Engineer: The binder covers a mostly helical patch on a LuxR family transcriptional regulator from Bacteroidota, where phenylalanine and methionine side chains lie among polar and charged ones.

The target is: MNKIDKKQLKAEFLDSKPLMGVLTIYNRVENKTYIADSLNLTALSNRIRFMLNMGQFDNKNLQADWNQLGEGNFLFENAVIIPFENDKIIDYKRVVHHAATELKSKVSETTSIY

The starting design, an 80-residue minibinder, is: SGKKKLERRTVKFSKKNLEYFLKWEKDAKDDEERKEVKKTFKHYMKIYDLAVKKLIKDGKIKDKKQIEDGTTVEIDVEVD

Folding the sequences together gives this model.
């Protein structure tokens, strides 16, 4: 594969649609879960890891546990993935928010929520 | 004491953390998020400089080239 082909494949990759849904971050030591919705789960996951490693994440309880326990004790999971539907007008921001609210209700029965 | 407010921050020096930032920057979906990415990077550079100074002050390194991957440091950061 020459340089032209590699550039073309990179451009096609960058045009792919992002995954949307609900991210969970599970603290396996304290049995606590952080839950957030997003229209771009990969970007959210990378932003959160970056901010936590800088000591700058806005959830101070998660930040404190991250500092004490280290990144390896947290499981990142795309717990809900909302499929994109062509030809429909859907308020996806509302959909992912509702999915996160529902998941929080379920998870809170057995796990502390951040 | 004055009006300055300081918060303790734990900073991890990590090549992987730069990768997280670059992936976030690449995946930013609109101009508002790209603006937030730029603002966050400027803030990160200030934190990085403070963390390097702390490591030097504590005798852990002589200059930033000696920082090993995975090093953590606690610093006090001025906040709003």
């Amino acid at each position: 594969m020459n340089k032209i082909d590699k550039k073309q494949l990179k451009a096609e990759f960058l045009d792919s649609k992002p995954l949307m849904g609900v991210l969970t971050i599970y603290n396996r030591v304290e049995n606590k879960t952080y839950i957030a919705d997003s229209l771009n789960l990969t970007a959210l996951s990378n932003r959160i890891r970056f901010m936590l490693n800088m000591g700058q994440f806005d959830n101070k309880n998660l930040q404190a546990d991250w500092n004490q326990l280290g990144e390896g004790n947290f499981l990142f999971e795309n717990a809900v993935i909302i499929p994109f539907e062509n030809d429909k007008i859907i308020d996806y921001k509302r959909v992912v928010h509702h999915a996160a609210t529902e998941l929080k209700s379920k998870v809170s029965e057995t796990t502390s929520i951040y | 004491s004055g009006k300055k407010k300081l918060e303790r921050r734990t900073v991890k020096f990590s090549k992987k953390n730069l990768e997280y930032f670059l992936k976030w920057e690449k995946d930013a979906k609109d101009d508002e998020e790209r603006k937030e990415v730029k603002k966050t990077f400027k803030h990160y550079m200030k934190i990085y400089d403070l963390a390097v100074k702390k490591l030097i002050k504590d005798g852990k390194i002589k200059d930033k080239k000696q920082i090993e991957d995975g090093t953590t440091v606690e610093i006090d950061v001025e906040v709003d």

How do they meet?

Analyst: Every structure and change in binding here comes from computation, and none is measured. The binder's first strand runs alongside target Asn53 to Gln56. Its first helix lies across the stretch from target Asn40 to Asn53, and its second helix meets target Phe50, Met54 and Gln56.

Engineer: Each step mutates the best design so far, the template. What does Y20R+F21R+E33D do?

Analyst: Predicted affinity is about the same, so the template stays. In the first helix, Arg20 trades tyrosine's hydrogen bond to target Glu71 for a salt bridge but sits near the like-charged target Arg49, while Arg21 still rests on target Phe50. Asp33, in the second helix, hydrogen-bonds to target Asn40. The binder shifts, and gains and losses may cancel.

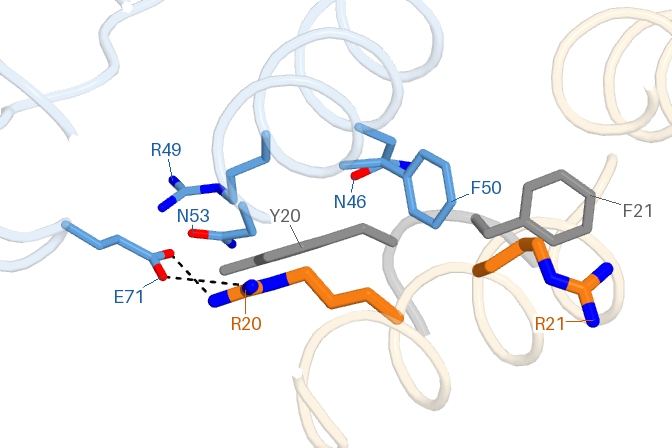
Y20R+F21R beside target Arg49, Phe50 and Glu71, with old side chains gray, new ones orange and target residues blue. Only one of the repeated predictions is pictured each time, with dashes for its possible hydrogen bonds; the discussion ignores those that don't recur across predictions.

Engineer: And K23R+W24L+D27Q, all in the first helix?

Analyst: Computed binding goes down sharply. In the template, Lys23 touches target Asn46, Trp24 spans target Ala43, Asn46 and Arg47, and Asp27 meets target Asn40 and Ala43. The variant cannot be placed reliably. Losing the broad tryptophan ring could be responsible, but no mutation is isolated.

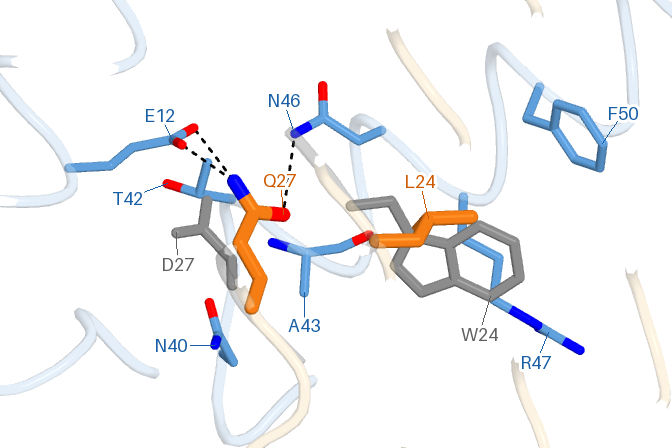
W24L+D27Q with target residues including Asn40, Ala43, Asn46 and Arg47.

Engineer: What about K23L alone?

Analyst: It is predicted to be harmful. Leucine lies against target Asn46 as lysine does, but binder Thr10 loses its backbone hydrogen bond to target Gly55, while binder Trp24 gains contact with target Phe50. The local contacts leave the drop unexplained.

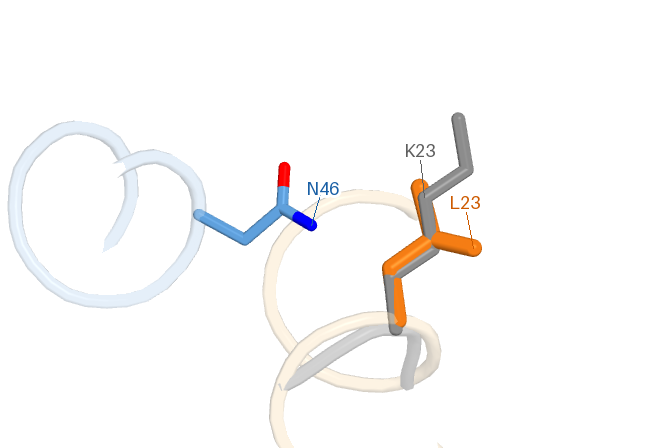
K23L next to target Asn46.

Engineer: How does V11K+A28S+K38E fare?

Analyst: Predicted affinity is lower. Val11, on the binder's strand, only grazes target Asn53 and Met54, and none of the new side chains holds a target contact. The effect may be indirect, since binder Glu7 loses its salt bridge to target Lys60 and binder Arg9 its hydrogen bond to target Gln56.

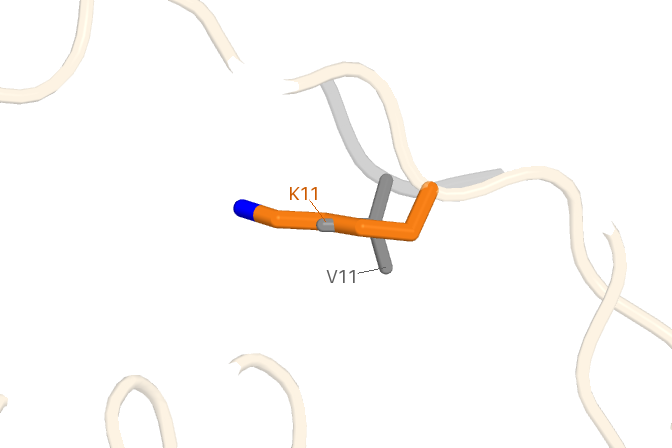
V11K, with the old binder laid onto the new pose and no target residue near enough to draw.

Engineer: What comes of Y20L+K23L+I47V?

Analyst: The modelled interface deteriorates badly, leaving no dependable arrangement. The template's Tyr20 lies against target Arg49 and Phe50 and hydrogen-bonds to Glu71, which leucine's side chain cannot do. Binder Ile47, in the second helix, only brushes the target. K23L is already unfavorable alone, so the blame may be shared.

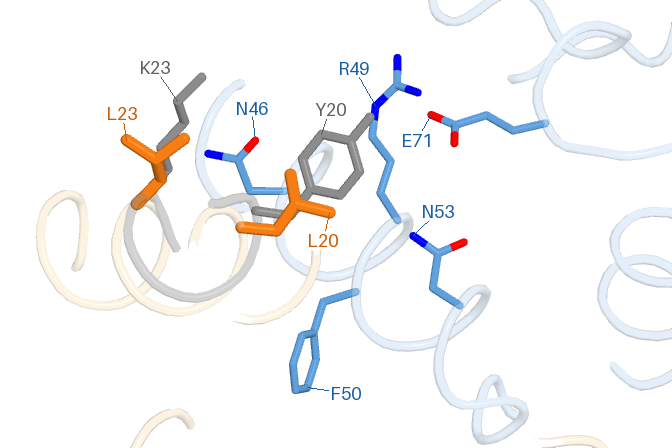
Y20L+K23L near target Asn46, Arg49, Phe50 and Glu71.

Engineer: And D27Q by itself?

Analyst: It is predicted to bind much more tightly and becomes the template. At the end of the first helix, Gln27 keeps aspartate's contacts with target Asn40 and Ala43, reaches target Thr42, and adds hydrogen bonds to target Asn46 and the Ala43 backbone. Glutamine is longer and can donate hydrogen bonds, which probably suits this polar edge. That points to K23R or W24L as the trouble in the earlier combination.

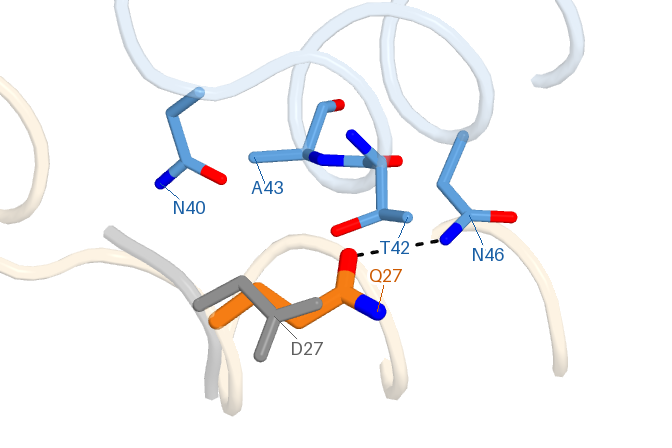
D27Q among target Asn40, Thr42, Ala43 and Asn46.

Engineer: What does E7D+N17D+T40E do to that template?

Analyst: Predicted affinity is far lower, and the variant's placement is uncertain. The template's Glu7 pairs with target Lys60, its Asn17 touches target Phe50 and hydrogen-bonds to Asn53, and its Thr40 lies on target Phe50 and Met51. Carboxylates at binder positions 17 and 40 would plausibly be costly to bury against that nonpolar surface.

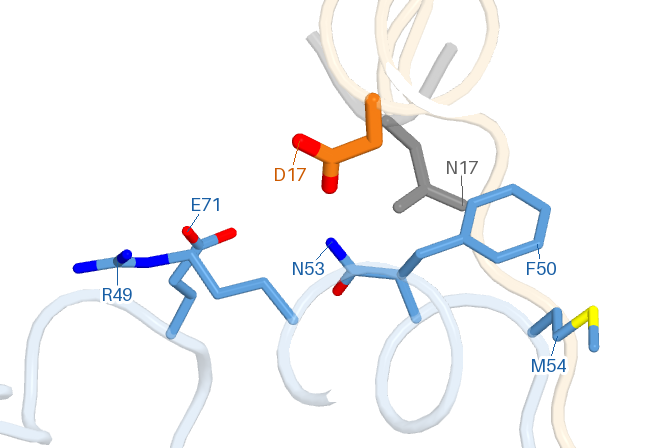
N17D, with the variant laid onto the earlier pose, near target Phe50, Asn53 and Met54.

Engineer: How about K12E+Y20E+K29R?

Analyst: This is predicted to be very harmful, and no convincing complex emerges. Binder Lys12 holds target Asn53 through its backbone, and the binder's loop residue Lys29 hardly reaches the target. Y20E may contribute, since it removes a ring from target Phe50 and would bring negative charge toward target Glu71.

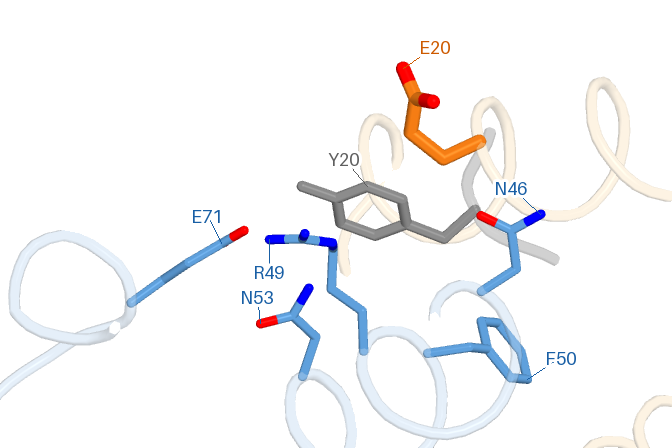
Y20E beside target Arg49, Phe50 and Glu71.

Engineer: And V11K+Q27D+D31S?

Analyst: Computed binding goes down a long way. Back as aspartate, binder position 27 keeps only its packing against target Ala43. Binder Lys11 loses valine's contact with target Met54, and the strand gives up links to target Asn53, Lys60 and Asn67. Binder position 31 has no lasting contact either way. Undoing D27Q probably explains much of the loss.

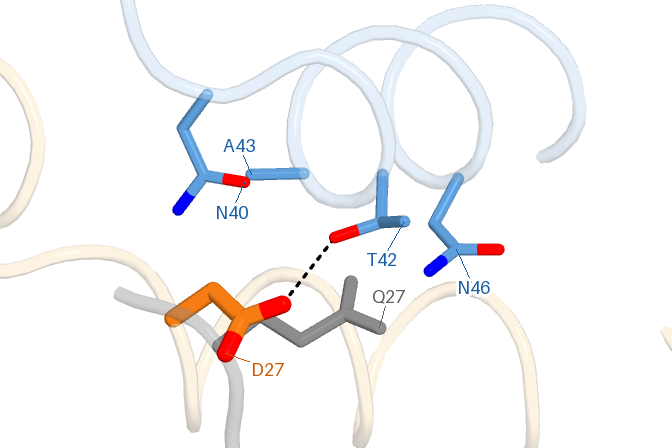
Q27D with target Asn40, Thr42, Ala43 and Asn46.

Engineer: What happens with E7H+K12Y+N17D?

Analyst: The variant is predicted to bind far more weakly, with no trustworthy pose. It removes the glutamate that pairs with target Lys60, enlarges the strand residue beside target Asn53, and puts a charge where binder Asn17 meets target Phe50. Both steps containing N17D fare badly, although neither isolates it.

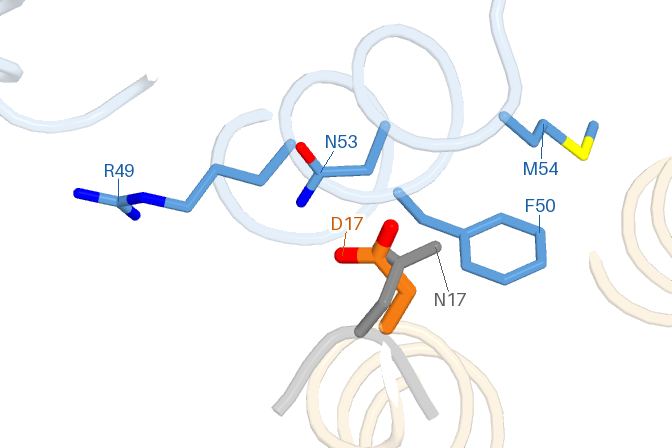
N17D near target Arg49, Phe50, Asn53 and Met54, with the variant superimposed on the earlier pose.

Engineer: What about T40A, in the second helix?

Analyst: The modelled interface improves, and T40A joins the template. Threonine presses on target Phe50 and Met51, whereas alanine only skims them. Binder Trp24 now reaches both, and binder Glu36 forms a salt bridge with target Arg47, although binder Val11 and Lys16 lose contacts. The smaller side chain seems to make room for the tryptophan to settle.

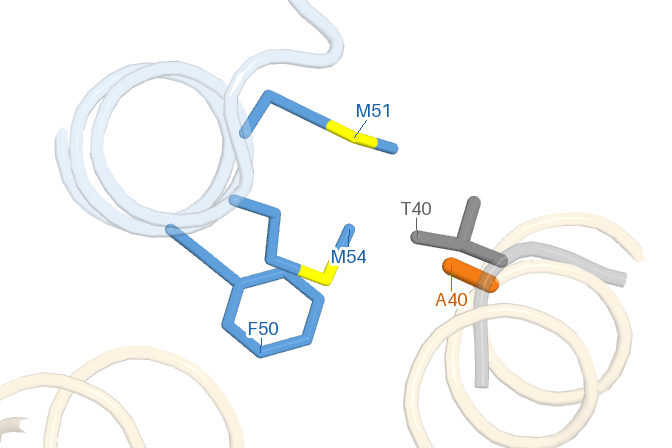
T40A facing target Phe50, Met51 and Met54.

Engineer: How does N17W+Q27M+E36R turn out?

Analyst: Predicted affinity is much lower, and the binder sits differently. Its Trp17 touches target Phe50 but loses the hydrogen bond to Asn53, and its Met27 holds none of glutamine's contacts. Its Arg36 lies against target Gln56 and Asp58, with the salt bridge to target Arg47 gone. Losing these polar anchors together may explain the move.

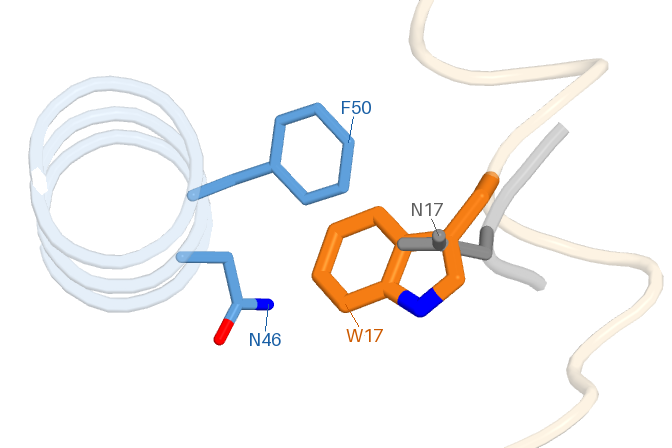
N17W near target Asn46 and Phe50, with the old binder laid onto the new pose.

Engineer: And Y44M, in the second helix?

Analyst: It is predicted to be harmless, with no clear gain, so the template stays. Methionine covers target Phe50 and Met54 as tyrosine does, though binder Arg9 loses its hydrogen bond to target Gln56. Nonpolar packing appears sufficient here, with or without a ring.

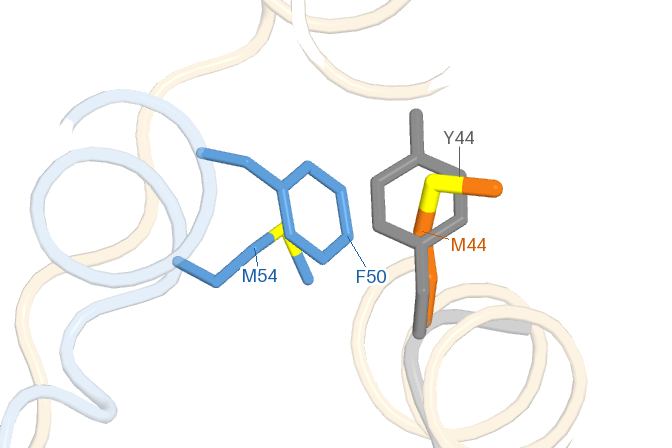
Y44M against target Phe50 and Met54.

Engineer: What does N17I+K29L+H43T give?

Analyst: Computed binding goes down. Binder Ile17 touches target Phe50, Asn53 and Met54 but lacks asparagine's hydrogen bond to Asn53. In the second helix, Thr43 loses histidine's hydrogen bond to target Gln56. Binder Leu29 gains contact with target Lys7 and Asn40, yet the added packing apparently fails to repay the polar losses.

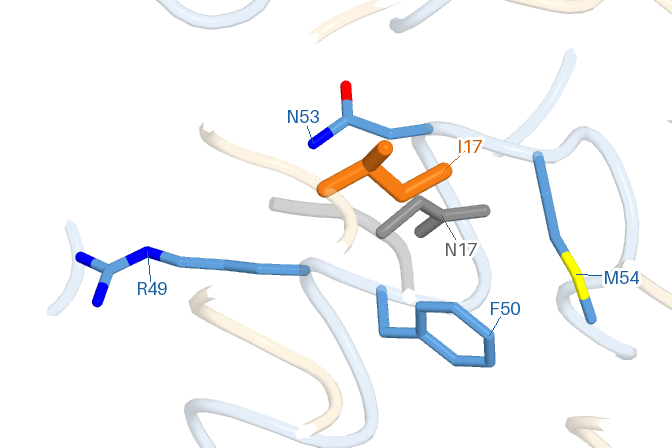
N17I beside target Arg49, Phe50, Asn53 and Met54.

Engineer: What is the effect of R9M+Y20Q+Q27F?

Analyst: The modelled interface deteriorates severely, and the binder has no reliable position. The template's Arg9 hydrogen-bonds to target Gln56, its Tyr20 covers target Arg49 and Phe50, and its Gln27 hydrogen-bonds to target Ala43 and Asn46. Phenylalanine's side chain cannot replace glutamine's bonds, and binder position 20 loses its ring, so several losses may add up.

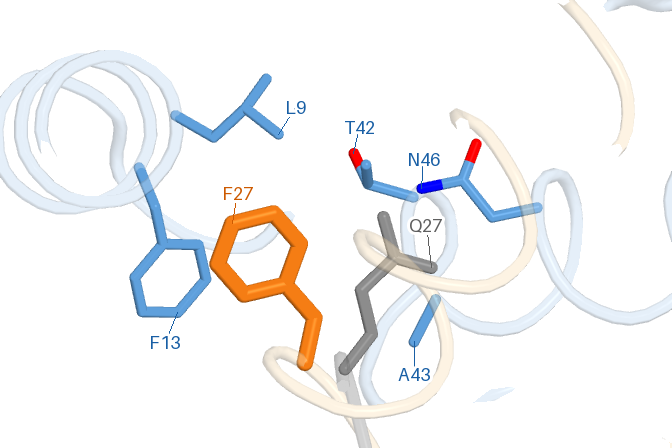
Q27F near target Thr42, Ala43 and Asn46.

Engineer: How about E25A+H43D+Y44M?

Analyst: Predicted affinity is higher, and all three mutations enter the template. Binder position 25 has no lasting target contact, Asp43 gives up histidine's hydrogen bond to target Gln56, and Met44 still covers target Phe50 and Met54. Binder Arg9, Tyr20 and Ile47 gain packing against target Gly55, Asn46 and Gln56 respectively, while binder Arg9 and Gln27 lose other contacts. Y44M alone is neutral, and the contacts do not reveal which mutation or combination helps.

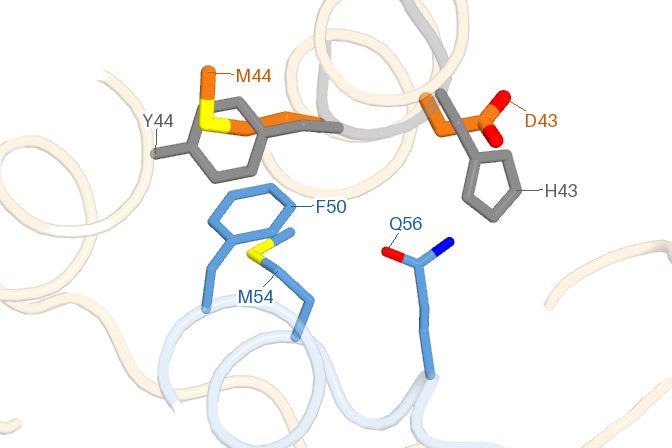
H43D+Y44M beside target Phe50, Met54 and Gln56.

Engineer: What about K3G+E19Q+K65S?

Analyst: Computed binding is essentially unchanged, and the template stays. Binder positions 3 and 65 lie in loops and position 19 in the first helix. None holds a target contact before or after, which probably explains the tolerance. Elsewhere, binder Gln27 gains packing against target Asn40.

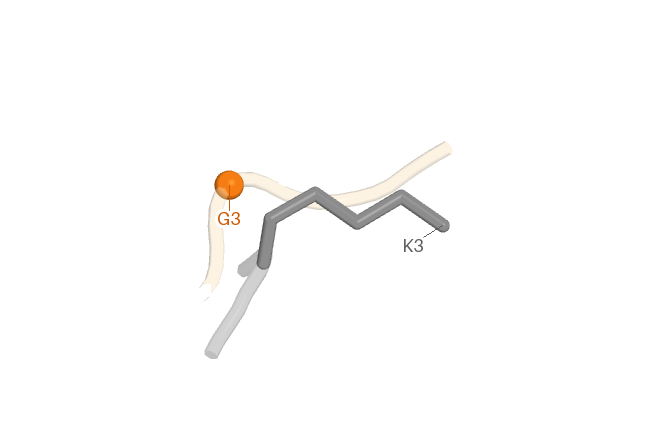
K3G, with no target residue close enough to draw.

Engineer: And Y20L on its own?

Analyst: It is predicted to bind much more weakly. Leucine still touches target Asn46 and Arg49 but loses tyrosine's contact with target Phe50 and its hydrogen bond to Glu71. The binder's strand also lets go of target Gly55, Lys60 and Asn67, although binder Lys16 and Gln27 gain contacts. Arginine, tolerated here in the first step, also reaches target Glu71, which suggests that this position needs a long side chain able to donate a hydrogen bond.

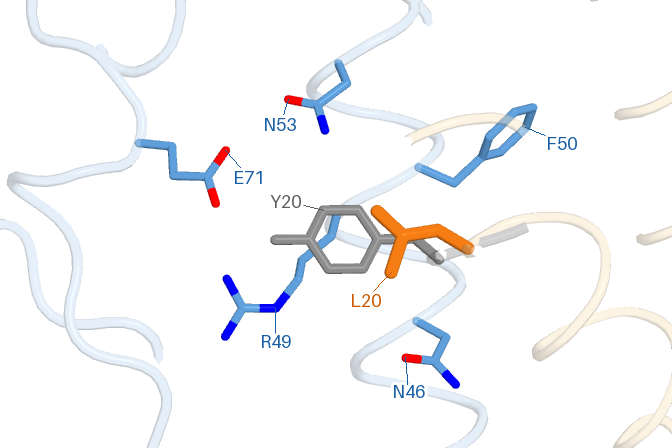
Y20L among target Asn46, Arg49, Phe50 and Glu71.

Engineer: What does E68K do?

Analyst: It is predicted to be harmless but no help, so it is not kept. This binder loop position makes no lasting contact with the target with either charge, so the reversal probably has little to act on.

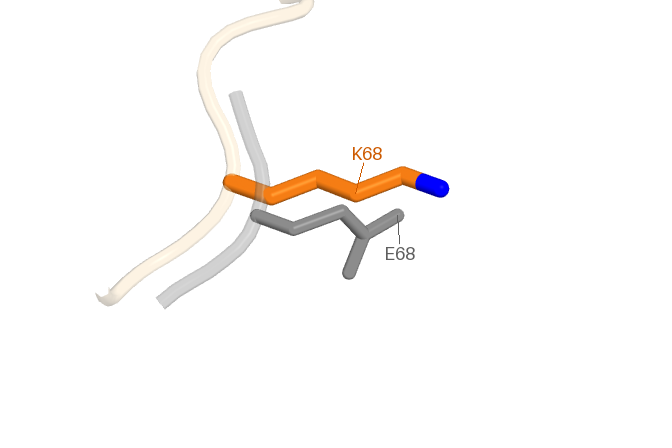
E68K, with no target residue near enough to show.

Engineer: Which design comes out best overall?

Analyst: The template carrying E25A+D27Q+T40A+H43D+Y44M. Its predicted affinity is far higher than the starting design's, and its interface is modelled with confidence.

Its sequence is: SGKKKLERRTVKFSKKNLEYFLKWAKQAKDDEERKEVKKAFKDMMKIYDLAVKKLIKDGKIKDKKQIEDGTTVEIDVEVD

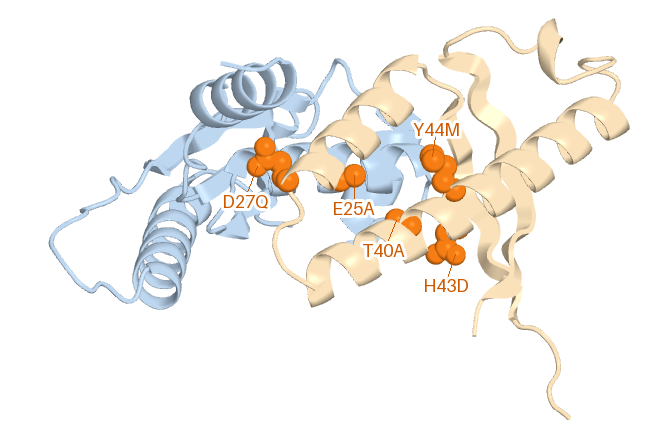
The whole final complex, with the target pale blue, the binder pale orange and the side chains that differ from the start as orange spheres.

Engineer: So what does this target want from a binder?

Analyst: The predictions favor a nonpolar cover over target Phe50, Met51 and Met54, supplied by binder Tyr20, Phe21, Trp24, Met44, Ile47 and Tyr48. Binder position 44 accepts tyrosine or methionine, and position 40 does better with a small alanine, apparently leaving room for the tryptophan.

Around that core, they favor polar side chains with enough reach. Glutamine at binder position 27 suits the edge near target Asn40 and Ala43, and tyrosine at position 20 combines packing with a hydrogen bond to target Glu71. Single mutations support both choices. Binder Asn17 against target Asn53, binder Glu7 against target Lys60 and binder Glu36 against target Arg47 also look worth keeping, although that evidence comes from combined mutations.

The predictions argue against leucine at binder positions 20 or 23 and aspartate at 27. Less certainly, they argue against shrinking binder Trp24, putting lysine at position 11, or placing acidic side chains at positions 17, 20 or 40, next to target Phe50. Changing charges on the binder's distant loops brings no predicted gain.